The target was Excisionase.

Target sequence: MATLKTEHDFDLTRNWYRKSVFLDELWHGMTVATLNSYIRQMKDSPYAFGIKGTHGNVFIHSEVFVAWFDYKIANQYVAKMA

Starting minibinder sequence: SRRRERFLARIGRAARRARTPAEIDALAARVFAEAPRYYSDFDRFLLELRGYLFFSPENKAAITEGGLDIVRKFARLLAALDELKEAAQ

The predicted pose of the binder on its target:
């Protein structure tokens, strides 16, 4: 199982992006629909602290998102191997 | 850029073709050595590689066909590159 990171592992004073900027500048090729699904999943995970805001004003912490994405991929491995 | 896209495409193809974890680890070492030719910021490279491996049309098709075997290869490659980056710091 991948090691979980916590709020203390990130600089939460910077690297927050609106959804459109996040897709346009960081995660080329990802659709809005996919990002919305990932935001919901991330909110239900130990990495929920990387999402803030509500209804049309959502920000994603780019470094926390990468950590969550790597954790998600690693857990698919561990679950299958167990 | 077209040059970066071709580099990322080569990485994705090599990762999909690898048959063993050792082959992925060897690929990571070659990619780590080669990446400075294309990216001055290694963290930017790793971000773009993640996007390419999971969201480019050719890799999305490969994941649909090959399932978790392809995902595991991509995840191992990324983990190996992170490890090489940490060791170099």
């Amino acid at each position: 199982m991948a090691t979980l990171k916590t709020e203390h592992d990130f600089d939460l004073t910077r690297n927050w992006y609106r959804k459109s900027v996040f897709l346009d500048e960081l995660w080329h090729g990802m659709t809005v629909a996919t990002l919305n699904s990932y935001i919901r999943q991330m909110k239900d995970s130990p990495y929920a602290f990387g999402i803030k805001g509500t209804h049309g004003n959502v920000f994603i912490h780019s470094e926390v998102f990468v950590a969550w994405f790597d954790y998600k991929i690693a857990n698919q491995y561990v679950a299958k191997m167990a | 850029s077209r040059r970066r896209e071709r580099f990322l495409a080569r990485i994705g193809r090599a990762a999909r073709r690898a048959r063993t974890p050792a082959e992925i680890d060897a690929l990571a070492a070659r990619v780590f050595a080669e990446a400075p030719r294309y990216y001055s910021d290694f963290d930017r490279f790793l971000l773009e590689l993640r996007g390419y491996l999971f969201f480019s049309p050719e890799n999305k098709a490969a994941i649909t066909e090959g399932g978790l075997d392809i995902v595991r290869k991509f995840a191992r490659l990324l983990a190996a590159l992170d490890e090489l980056k940490e060791a170099a710091q």

All structures and binding effects described here were computed by a model, not measured.

The first variant changed the binder's leucine 68 to lysine and scored far above the starting design. The start could not be placed on the target with confidence, whereas the variant could, with Lys68 in binder helix 5 resting against target Tyr77. Lysine may suit this spot because its long carbon stem can lie along an aromatic ring while its charged tip stays in water. This variant became the template, the best design so far and the base for further edits.

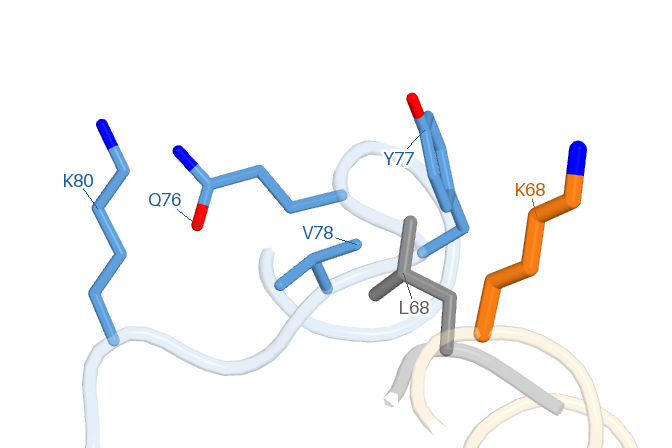
Leucine 68 to lysine, with the old side chain in gray, the new one in orange, and target Gln76, Tyr77, Val78 and Lys80 in blue. Dashes in these pictures mark polar contacts in a single prediction; some don't hold up in repeat predictions, and the text doesn't count them.

Changing arginine 44 to asparagine together with lysine 68 to tyrosine had a large negative predicted effect. In the template, Arg44 in binder helix 3 hydrogen-bonded to the backbone of target Glu25, and Lys68 lay against target Tyr77. With both replaced, the binder had no reliable placement. Asparagine's shorter reach or tyrosine's bulk could have been responsible, and neither edit was kept.

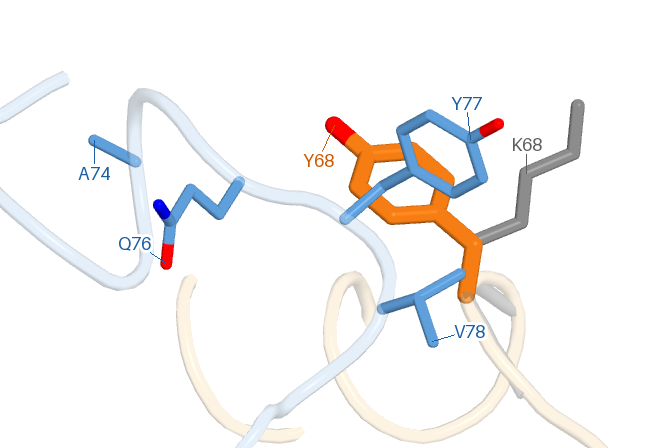
Lysine 68 to tyrosine, overlaid on the template's pose near target Ala74, Gln76, Tyr77 and Val78.

Glutamate 48 to isoleucine, in helix 3, scored far below the template. Glu48 had no consistent partner, while Ile48 packed against target Leu26. Nearby, binder Arg44 traded its backbone hydrogen bond to target Glu25 for a salt bridge with that residue and contact with Leu26, and binder Leu47 reached target Ser62. These mostly added contacts did not explain the drop. The template stayed as it was.

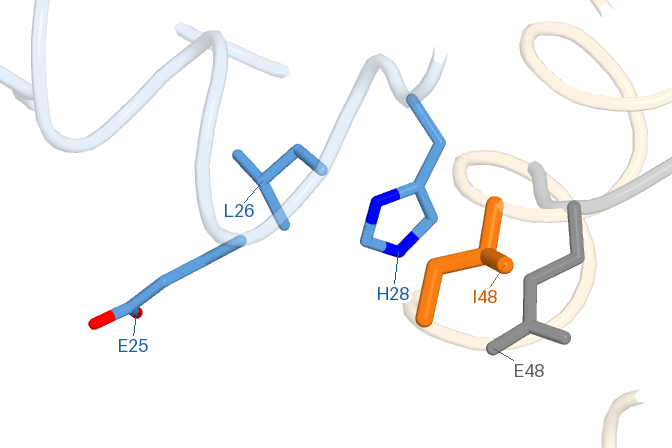
Glutamate 48 to isoleucine, beside target Glu25, Leu26 and His28.

A variant combining phenylalanine 55 to tyrosine with lysine 68 to glutamate also fell far below the template. Phe55, in helix 3, had nestled among target Trp27, Gly29, Met30, Tyr38 and Phe69, and the variant yielded no trustworthy pose. An added hydroxyl may be costly to bury in such a greasy pocket, but the charge reversal beside target Tyr77 could have mattered just as much.

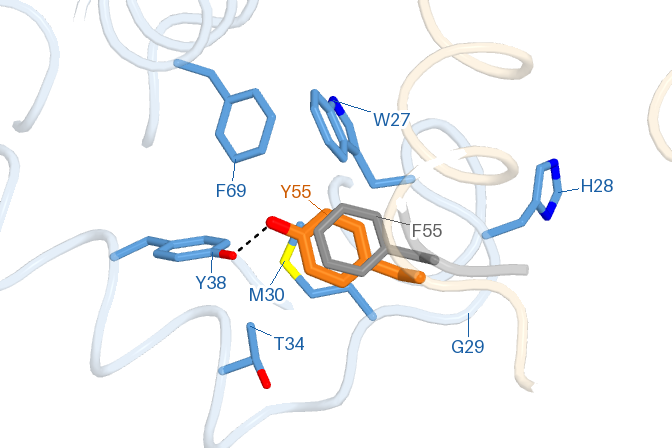
Phenylalanine 55 to tyrosine, among target residues including Trp27, Met30, Tyr38 and Phe69.

For arginine 50 to tryptophan, the predicted effect was strongly negative. Arg50 did two jobs from helix 3, lying against target Trp27 and Val66 while forming a salt bridge with target Asp70. Tryptophan offers plenty of packing surface, but it is rigid and uncharged, which may be why the model no longer settled on a binding position.

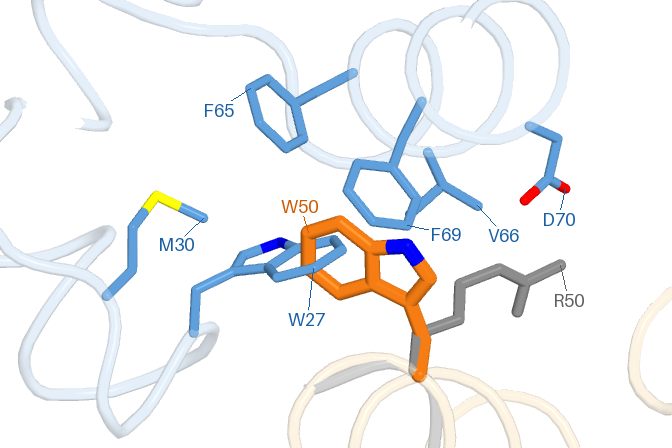
Arginine 50 to tryptophan, overlaid on the template's pose near target Trp27, Val66, Phe69 and Asp70.

Leucine 47 to valine scored above the template. This helix 3 residue touched target Leu26 and Trp27 both before and after, so the smaller side chain kept its hydrophobic partners. The new contact appeared one helical turn away, where binder Arg44 added a salt bridge with target Glu25. Trimming the side chain may have let the helix sit more comfortably against the target. Val47 joined Lys68 in the template.

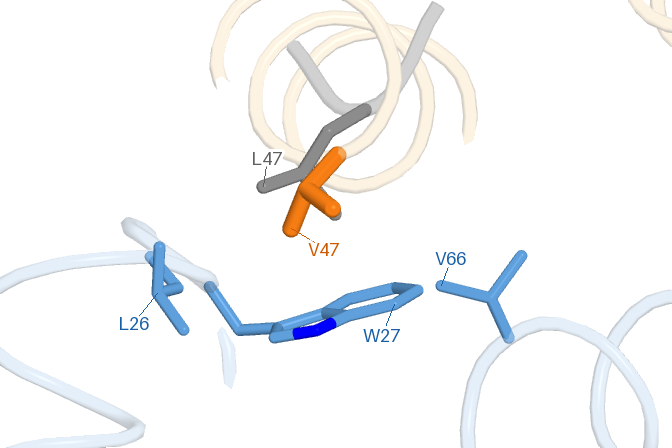
Leucine 47 to valine, next to target Leu26, Trp27 and Val66.

In helix 5, valine 71 to tryptophan had a large negative predicted effect. Val71 had leaned on target Tyr77, and the tryptophan kept that contact while extending to target Ile73 and Gln76. Touching more of the target did not amount to a better fit, perhaps because the big ring crowded a place that valine already filled well.

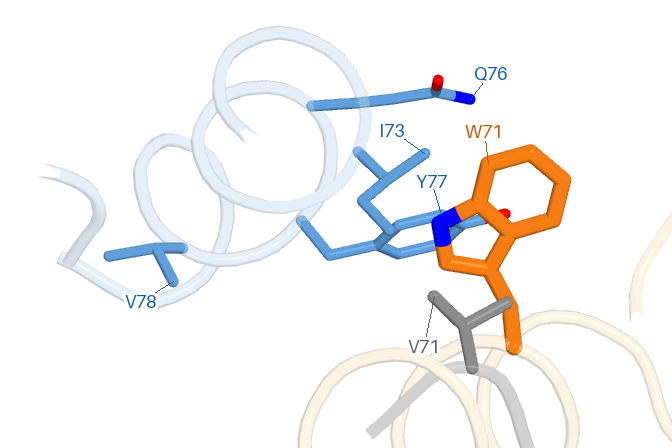
Valine 71 to tryptophan, with target Ile73, Gln76, Tyr77 and Val78.

Aspartate 69 to glutamate scored about level with the template. Neither side chain made a lasting contact with the target from this helix 5 position, and the edit preserved the negative charge while adding just one carbon. A neutral result fitted so mild a change outside the contact surface, and Asp69 stayed.

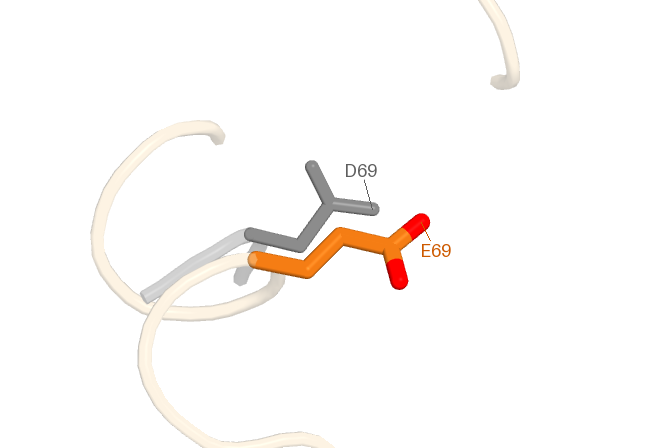
Aspartate 69 to glutamate, with no target residue close enough to be drawn.

Changing arginine 50 to glutamine put the variant far below the template. No dependable pose remained, where Arg50 had engaged target Trp27, Val66 and Asp70. Glutamine is flexible and polar, quite unlike the tryptophan tried earlier, yet both fared badly. What they share is the lack of a positive charge, which suggested that the salt bridge to target Asp70 was important.

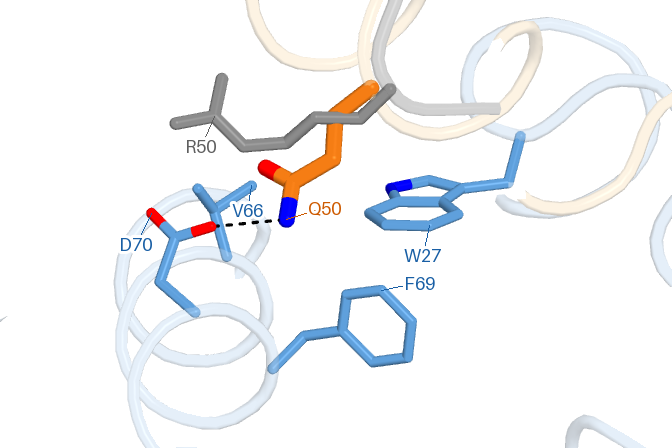
Arginine 50 to glutamine, near target Trp27, Val66, Phe69 and Asp70.

The predicted effect of pairing phenylalanine 54 to tyrosine with valine 71 to glutamate was negative. In helix 3, Tyr54 kept phenylalanine's contacts with target Phe69 and Ile73. Glu71, however, only grazed target Gln76 and Tyr77, where valine had packed against the tyrosine. Both edits brought polar groups to hydrophobic contacts, so either could have contributed.

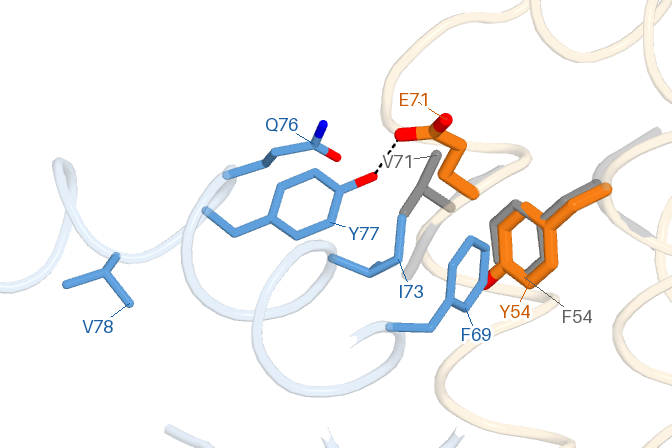
Phenylalanine 54 to tyrosine and valine 71 to glutamate, with target Phe69, Ile73, Gln76, Tyr77 and Val78.

With glycine 51 to arginine and arginine 72 to phenylalanine, the binder scored far below the template. Gly51 in helix 3 had just brushed target Trp27 and His28, while Arg72 in helix 5 rested on target Val78. The variant could not be positioned reliably. A glycine so near the target may leave no room for a long side chain, although that edit was not tested alone.

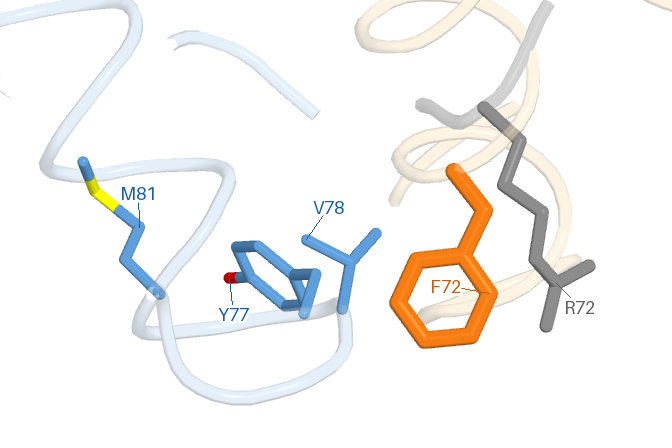
Arginine 72 to phenylalanine, beside target Tyr77, Val78 and Met81.

Phenylalanine 55 to methionine had a strongly negative predicted effect. Met55 still reached target Trp27, Met30 and Tyr38, but it lost the contacts with target Gly29 and Phe69. Since methionine is also hydrophobic, this single edit suggested that greasiness was not enough, and that the pocket favored the broad, flat shape of the phenyl ring.

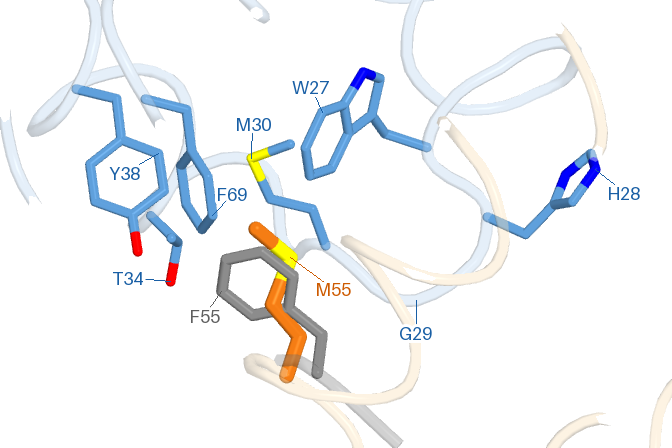
Phenylalanine 55 to methionine, among target residues including Trp27, Gly29, Met30, Tyr38 and Phe69.

A variant carrying arginine 44 to methionine and lysine 68 to serine landed far below the template. Met44 lay against target Leu26 but gave up both the salt bridge and the backbone hydrogen bond to target Glu25. Ser68 still touched target Tyr77, and binder Asp43 was no longer close to the like-charged target Glu63. The lost polar links were a plausible cause, though shortening residue 68 and removing its charge may also have hurt.

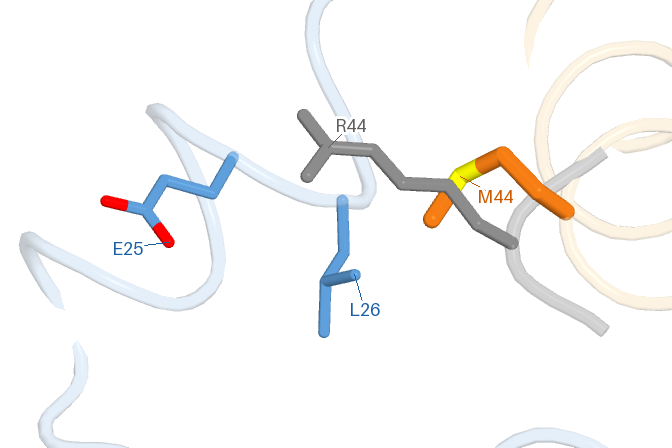
Arginine 44 to methionine, next to target Glu25 and Leu26.

Glutamate 48 to isoleucine, combined with alanine 79 to arginine, had a positive predicted effect. In this template Glu48 touched target His28. Ile48 instead met target Leu26, a natural hydrophobic pairing, and binder Val47 gained contact with target Val66. Position 79, in helix 5, had no steady partner as either alanine or arginine.

The same isoleucine edit had scored far below an earlier template that still had Leu47. The difference could have come from the neighboring Val47, from Arg79, or from both, and the contacts did not settle which. Both new edits were carried into the template.

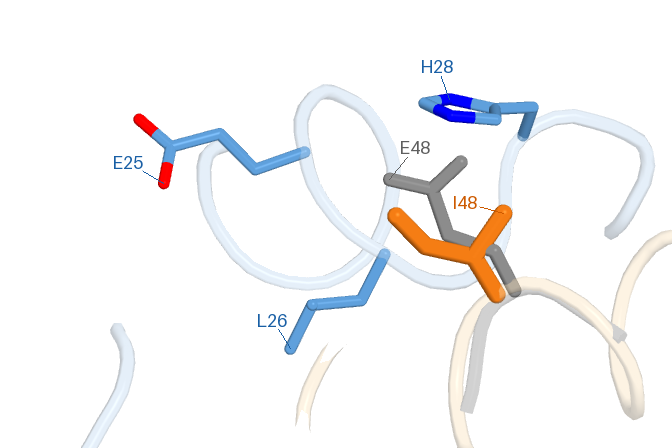
Glutamate 48 to isoleucine, with target Glu25, Leu26 and His28.

Arginine 44 to serine plus isoleucine 48 to tyrosine scored below the updated template. Ser44 lost arginine's salt bridge with target Glu25 and its packing against Leu26. Tyr48 hydrogen-bonded to the backbone of target Glu25 and touched Leu26 and His28, while binder Val47 lost contact with target Val66. The tyrosine's new interactions apparently did not make up for what was lost around it.

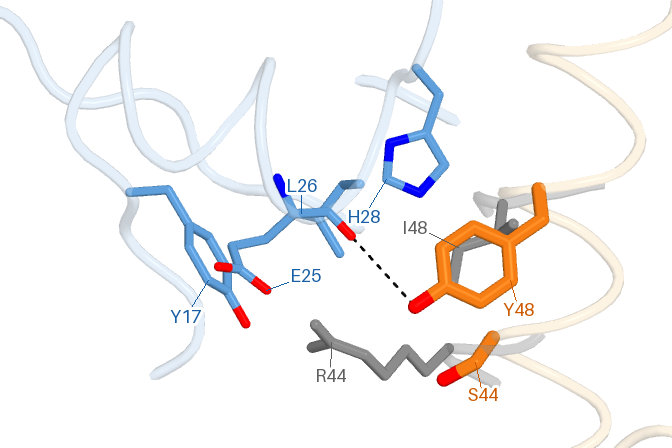
Isoleucine 48 to tyrosine and arginine 44 to serine, near target Tyr17, Glu25, Leu26 and His28.

For phenylalanine 54 to methionine with arginine 72 to tyrosine, the predicted effect was large and negative. Met54 retained the contacts with target Phe69 and Ile73. Tyr72 packed against target Val78 and Met81, where Arg72 had only skimmed Tyr77 and Val78, and binder Ile48 picked up target His28. The contacts offered no clear explanation, though losing the ring at 54 or the charge at 72 might have mattered.

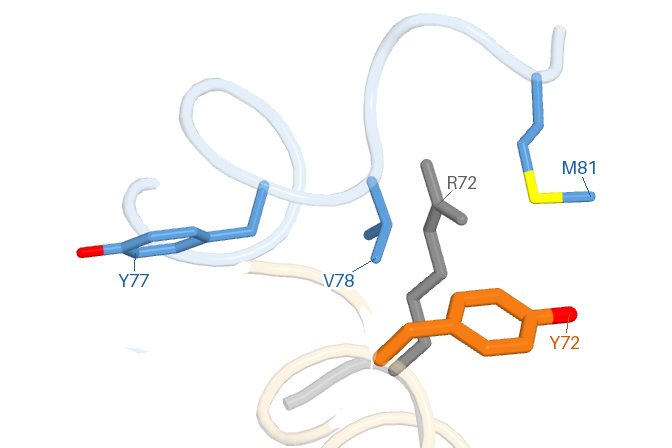
Arginine 72 to tyrosine, beside target Tyr77, Val78 and Met81.

The best design overall carried leucine 47 to valine, glutamate 48 to isoleucine, leucine 68 to lysine and alanine 79 to arginine. It scored far above the start, and its interface was predicted with confidence.

Final sequence: SRRRERFLARIGRAARRARTPAEIDALAARVFAEAPRYYSDFDRFLVILRGYLFFSPENKAAITEGGKDIVRKFARLLRALDELKEAAQ

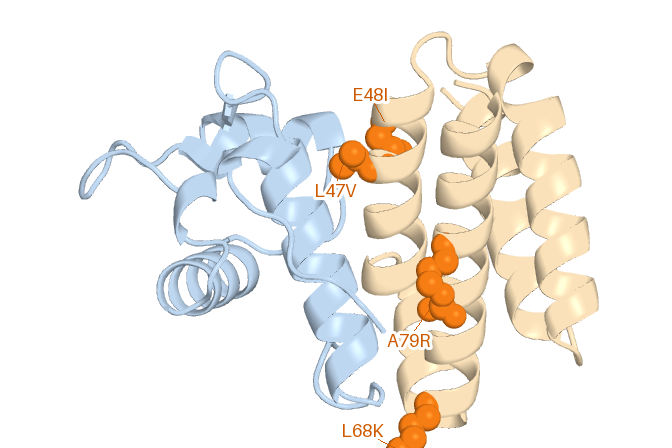
The whole final complex, with the target in pale blue, the binder in pale orange and the side chains that differ from the start as orange spheres.

Against this target, the predictions favored a binder whose helix 3 presented a hydrophobic face supported by two arginines. Phe55 filled the pocket lined by target Trp27, Met30, Tyr38 and Phe69, and Phe54 covered target Phe69 and Ile73. Valine was preferred to leucine at 47, while isoleucine at 48 was favored only in the company of Val47 and Arg79. Arg50 paired with target Asp70 and Arg44 with target Glu25, with firmer evidence for Arg50 because it was edited alone. On helix 5, the preferred arrangement was lysine at 68 against target Tyr77 and Val78, with a compact valine at 71.

The predictions argued against removing the charge at binder position 50, replacing the ring at 55 with a flexible chain, or putting a bulky ring at 71. Less certainly, since the edits came in pairs, they also disfavored replacing Arg44 or Lys68, adding polar groups at 54, 55 or 71, placing a long side chain at 51, and making 72 aromatic. Extra contacts alone were a poor guide, as several variants gained them and still scored below the template.